User: The target is a bacterial ArsR family transcriptional regulator: MKRTTSLTLVGKALAHPLRERMLWMLGDGERCGCEFAPELDVDPSIVSRYLAVLERAGLVNSRREGIRVMWQLADPQLLEILERVAELANEKVT

The starting minibinder is: SEAEIIVAIAVQLAKAFYPDNEDIFKAFDDDDDDSDEEFLSLMKDALKKILGGDITERQRRLAKRALEMIDEAMDDD

All structures here are predicted, and every verdict on binding comes from scoring those models rather than from measurement.

The first trial is E72W, in the binder's helix 4, where E72 forms a salt bridge with target R3. What happens?

Advisor: The score is essentially unchanged, so the starting design remains the current lead. W72 lies against target R3 and makes a backbone hydrogen bond with it, apparently an even trade for the salt bridge.

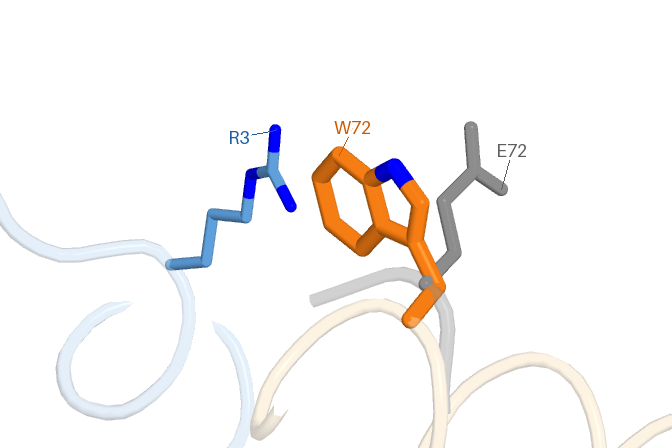
E72W is shown beside target R3, with the old side chain gray, the new one orange and the target residue blue. In every panel, a dashed line is a polar contact in that particular model; the description keeps to bonds found in a majority of the models.

User: What about A8I in helix 1? The alanine only grazes target L14, L82 and V85.

Advisor: A8I is predicted to improve binding and joins the current lead. I8 rests against target V10, L14 and V85. The larger, branched side chain probably fills hydrophobic space that alanine leaves empty.

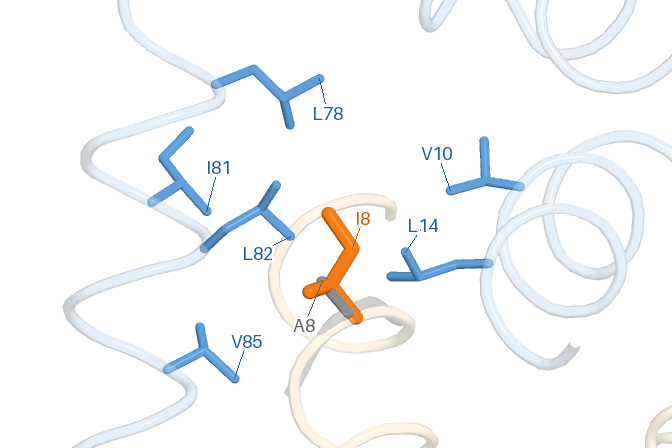
A8I is shown among target V10, L14, L78, I81, L82 and V85.

User: Next is E4L/D76E. E4 in helix 1 touches target V10, and D76 in helix 4 pairs with target R3.

Advisor: This design is superior by the score and becomes the current lead. L4 still meets target V10, as binder V7 now does too, and E76 keeps the salt bridge. Leucine plausibly suits a valine neighbour better than glutamate does, though this trial cannot separate the edits.

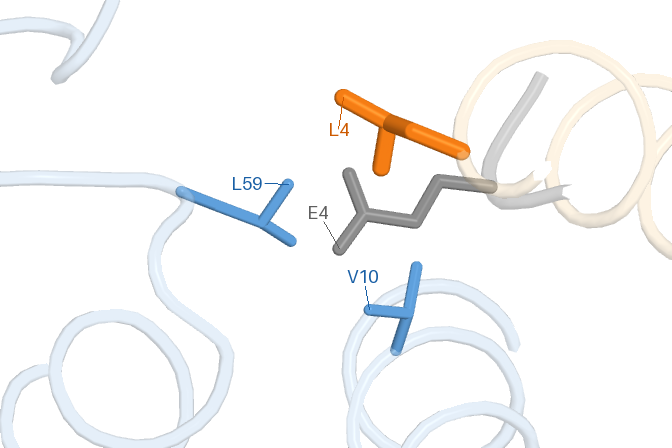
E4L is shown with target V10 and L59.

User: How does L4Y/D29M fare? L4 contacts target V10, while the loop residue D29 forms salt bridges with target R19 and R49.

Advisor: It is inferior by the score, and neither edit is kept. Y4 meets target L59 and L78 instead of V10, and M29 lies against target H16 and P17. The lost salt bridges, the different fit of tyrosine, or both could be responsible.

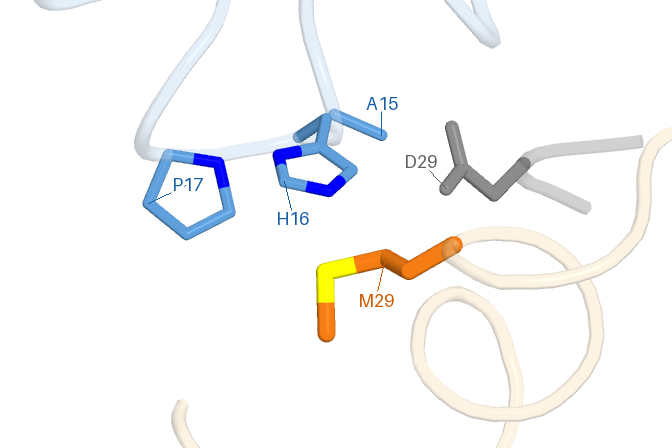
D29M is shown near target A15, H16 and P17, with the old binder laid onto the new pose.

User: And D30Y, in the same loop? In the current lead, D30 has only marginal contact with target K12.

Advisor: The edit is predicted to impair binding, so D30 stays. Y30 makes a backbone hydrogen bond with target K12, while binder K15 loses its bond to the backbone of target A15. The contacts do not clearly explain the result.

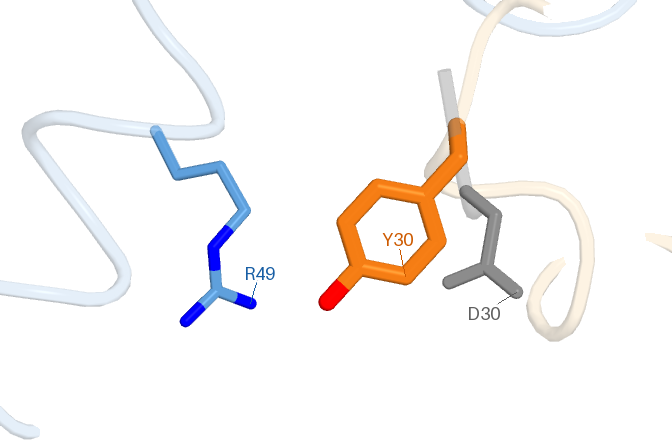
D30Y is shown with target R49.

User: What does I5F/L62D do? I5 in helix 1 sits against target I81, and L62 in helix 4 against target L88.

Advisor: By the score it is far inferior, and the current lead stands. F5 reaches target I81, R84 and V85, but D62 loses target L88 and only brushes R84. Placing a charge beside a hydrophobic patch is a likely cost, although the bulkier phenylalanine may contribute.

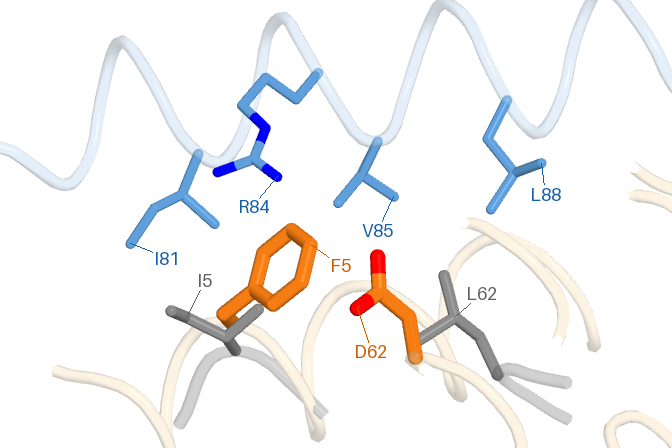
I5F/L62D is shown with target I81, R84, V85 and L88.

User: Consider D36G/I55L. D36 in helix 3 hydrogen-bonds to target T8 and forms a salt bridge with target K12. I55, in a loop, scarcely reaches target V93.

Advisor: The pair is predicted to impair binding greatly and is dropped. G36 loses both polar interactions, while L55 remains at the fringe of target V93. Glycine may also loosen the helix, which makes D36G the likelier cause, but it is not tested alone.

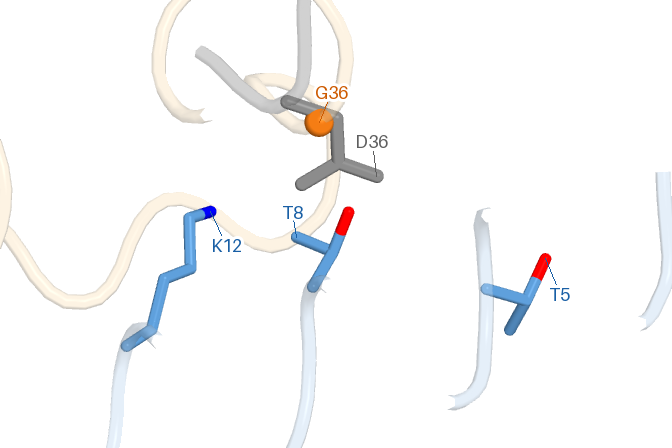
D36G is shown with target T5, T8 and K12.

User: What about A73L in helix 4, where the alanine touches target R3?

Advisor: It scores about level with the current lead, which keeps A73. L73 contacts target T4 instead, while binder L40 loses its own contact with that threonine. Gains and losses around the interface seem to cancel.

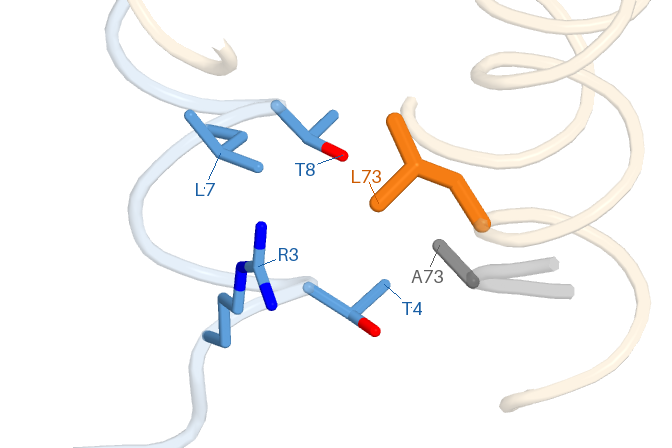
A73L is shown with target R3, T4, L7 and T8.

User: Next is E2S/I8A, both in helix 1. E2 has no consistent partner, and I8 contacts target L14 and V85.

Advisor: The result is inferior by the score and is set aside. S2 has no consistent partner either, and A8 keeps target V85 but loses L14. Since A8I alone helped earlier, the shrunken side chain at position 8 probably explains the decline.

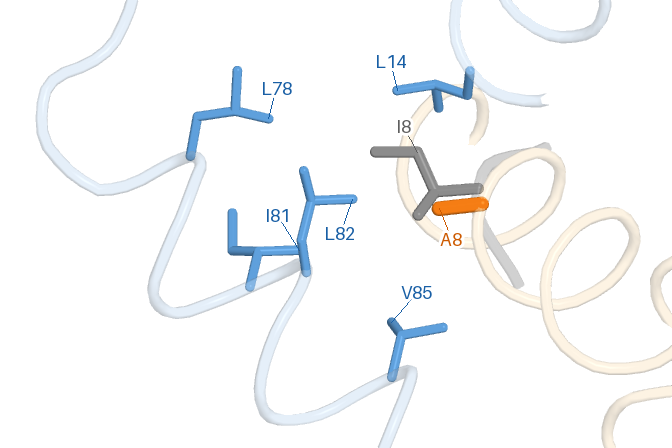
I8A is shown among target L14, L78, I81, L82 and V85.

User: How about F28L? This loop phenylalanine lies against target K12.

Advisor: It is predicted to impair binding severely, so F28 is retained. L28 touches target K12, A15 and H16 and makes a backbone hydrogen bond with R19, but binder D29 loses its salt bridge to that arginine. The ring may hold the loop in a useful shape, and a longer list of neighbours need not mean a better fit.

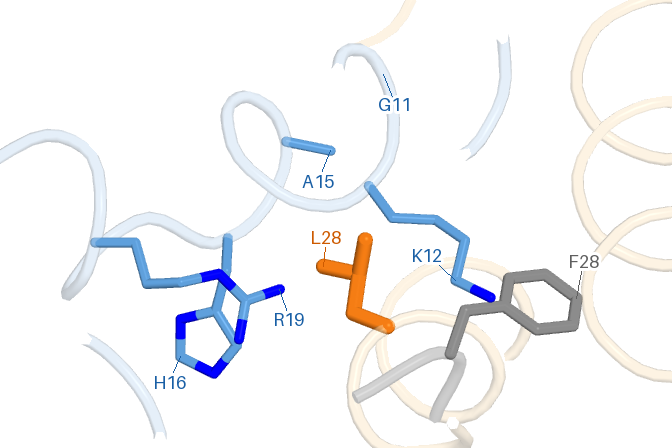
F28L is shown with target G11, K12, A15, H16 and R19.

User: What does D29M do by itself? The aspartate pairs with target R19 and R49.

Advisor: Alone, it is also inferior by the score, and D29 stays. M29 meets target H16 and P17 and makes a backbone hydrogen bond with R19. These contacts apparently cannot replace a negative charge near the two arginines.

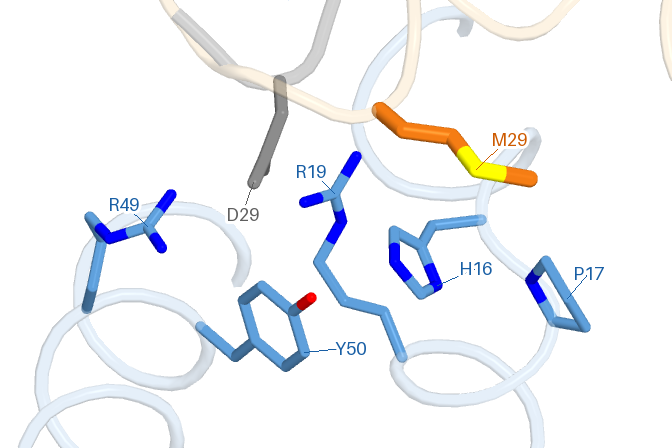
D29M is shown with target H16, P17, R19, R49 and Y50.

User: And Q12F in helix 1? In the current lead, Q12 contacts target V85.

Advisor: Q12F is predicted to improve binding and is carried into the current lead. F12 nestles among target E20, W24, L82, V85 and A86. The ring likely fills a largely hydrophobic pocket that glutamine leaves underused.

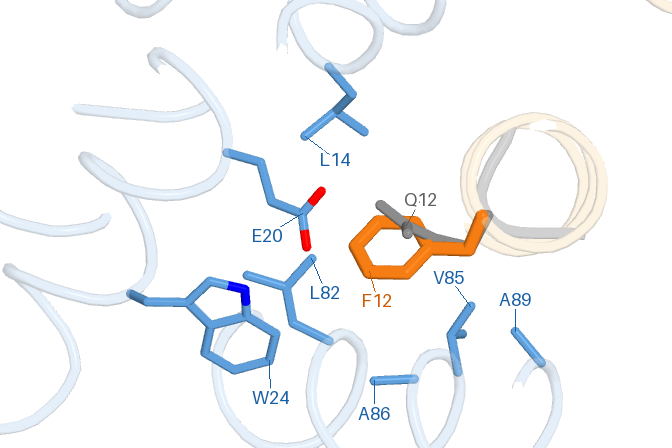
Q12F is shown among target L14, E20, W24, L82, V85, A86 and A89.

User: What about E76M in helix 4? E76 now only skims target R3.

Advisor: Predicted binding is about the same, so E76 remains. M76 settles against target R3 with no other contact changing, which suggests that this end of the helix contributes little.

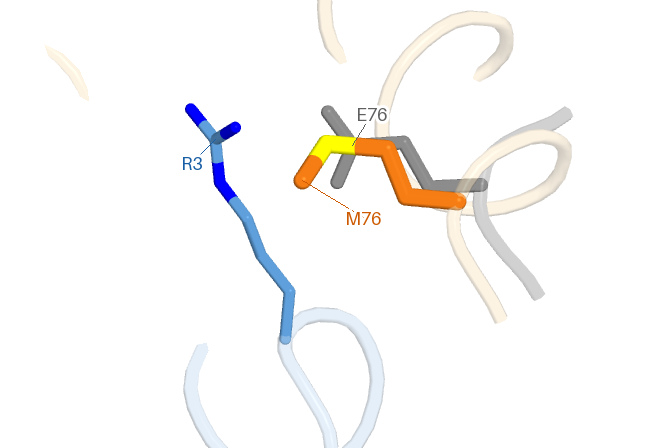
E76M is shown beside target R3.

User: Next is D31L/R58W. The loop residue D31 pairs with target R56. R58 in helix 4 leans on target L88 and forms a salt bridge with target E91.

Advisor: This design is far inferior by the score and is discarded. L31 touches target L9, K12, V53 and R56, while W58 hardly reaches target E91. Both salt bridges are gone, a plausible cause, but the blame cannot be divided between the edits.

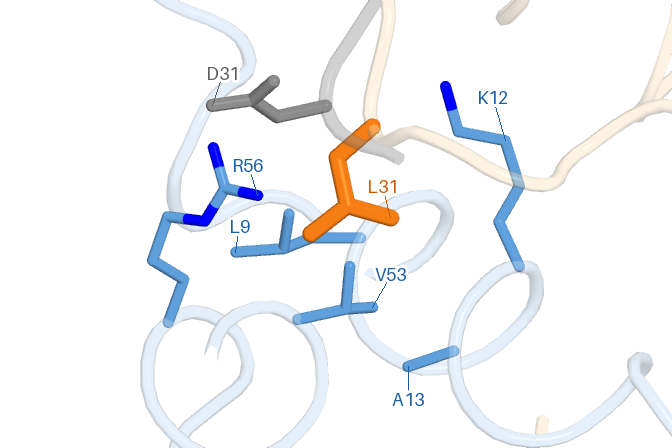
D31L is shown with target L9, K12, A13, V53 and R56.

User: How does F12Y/D77H fare? F12 contacts target E20, W24, L82, V85 and A86, and the binder's terminal D77 grazes target K2, R3 and T4.

Advisor: Together they are predicted to impair binding, leaving the current lead in place. Y12 gains a hydrogen bond to target E20 but loses W24, and H77 just brushes target K2. The hydroxyl may fit the pocket poorly, or removing an acid near the target's basic N-terminus may matter.

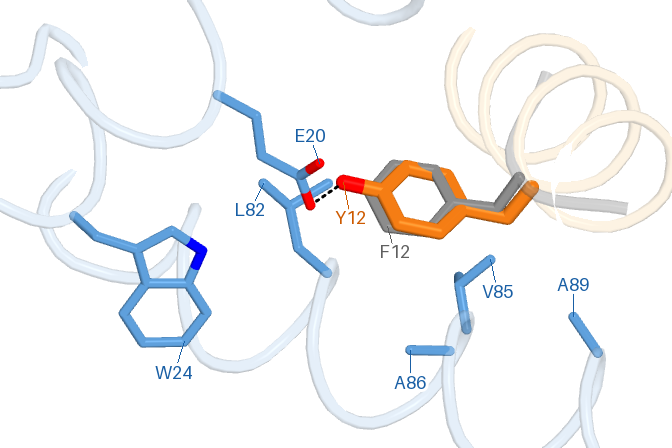
F12Y is shown among target E20, W24, L82, V85, A86 and A89.

User: What about K15Q in helix 1? K15 hydrogen-bonds to the backbone of target L14 and A15 and forms a salt bridge with target E20.

Advisor: Glutamine is inferior by the score, so lysine stays. Q15 hydrogen-bonds to target E20 and the L14 backbone, but loses A15 and the charge pairing. A positive group probably suits this spot, where an acid lies near the carbonyls at the end of a target helix.

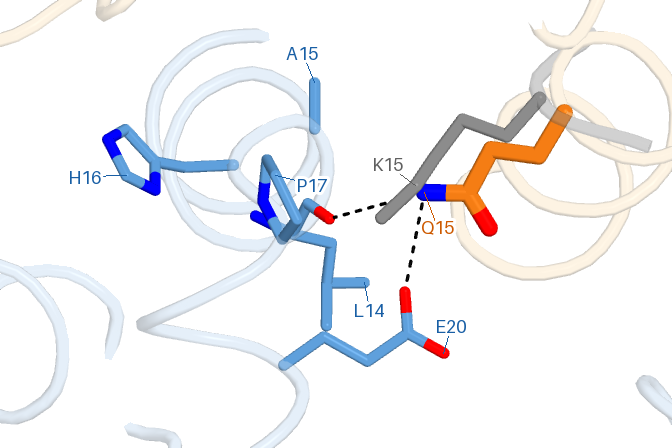
K15Q is shown with target L14, A15, H16, P17 and E20.

User: And F39A in helix 3? The ring lies across target T8, G11 and K12.

Advisor: F39A is predicted to impair binding and is not adopted. A39 retains only a faint contact with target T8, while binder F28 picks up target T8 and G11. Glycine leaves a hollow on the target helix, which a large ring seems well suited to cover.

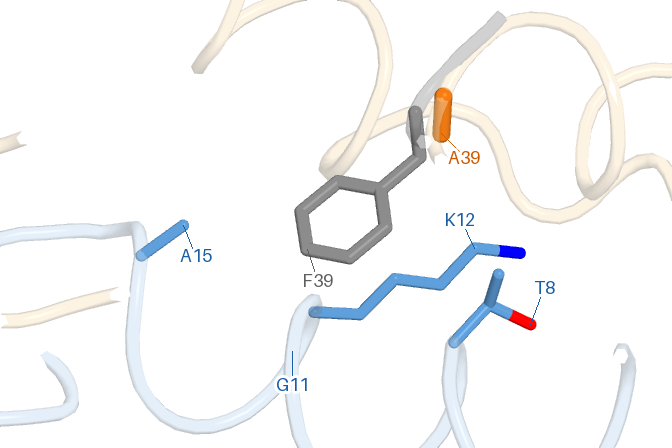
F39A is shown with target T8, G11, K12 and A15.

User: Consider F25N/D77N. F25 in helix 2 touches target A15, and D77 sits loosely by target K2, R3 and T4.

Advisor: The pair is inferior to the current lead by the score and is dropped. Neither asparagine holds a lasting contact with the target. Losing the nonpolar cover over target A15 may be the cost, though a role for the terminal charge cannot be excluded.

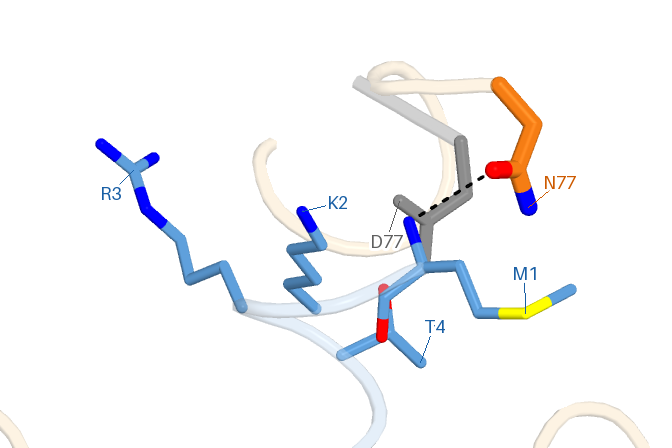
D77N is shown with target M1, K2, R3 and T4.

User: What does L4E do? It restores the starting residue where L4 meets target V10.

Advisor: The reversal is predicted to impair binding, so L4 is kept. E4 still touches target V10, although binder F12 loses target W24. This trial isolates position 4 and supports the inference that a nonpolar side chain suits it better than an acid.

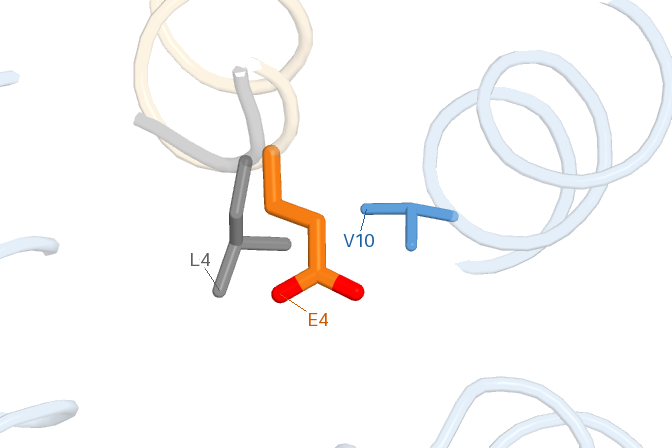
L4E is shown beside target V10.

User: Which design is best overall?

Advisor: The one carrying E4L/A8I/Q12F/D76E. It is far superior to the start by the score, and its interface is predicted with confidence. Its sequence is: SEALIIVIIAVFLAKAFYPDNEDIFKAFDDDDDDSDEEFLSLMKDALKKILGGDITERQRRLAKRALEMIDEAMDED

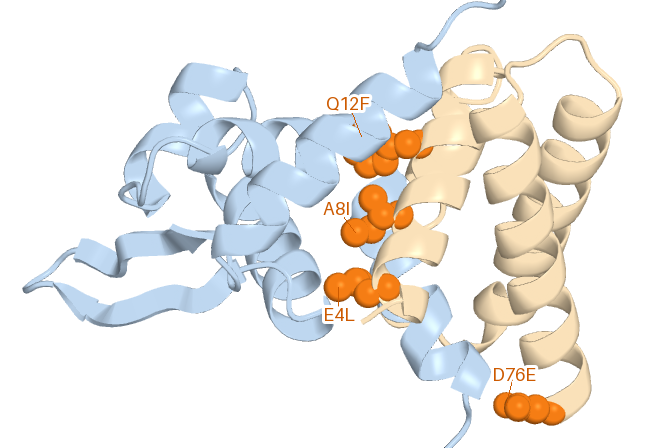
The whole final complex is shown with the target pale blue, the binder pale orange and the side chains that differ from the start as orange spheres.

User: What does this target want from a binder?

Advisor: The predictions favor a hydrophobic face on binder helix 1: leucine at position 4 against target V10, isoleucine at 8 against target L14 and V85, and phenylalanine at 12 beside target W24, L82, V85 and A86. They also favor aromatic rings at binder positions 28 and 39, around target K12.

Around this core, they favor matched charges, with binder K15 at target E20 and binder D29 at target R19 and R49. Paired edits suggest, less directly, keeping the binder's salt bridges from D31, D36 and R58, and its nonpolar contacts from I5, F25 and L62.

Hydrophobic replacements at binder positions 72, 73 and 76 bring no clear predicted gain. The predictions argue against tyrosine at binder position 30, shrinking the core side chains, putting acids against the target's hydrophobic patch, and trading the loop's salt bridges for nonpolar contact.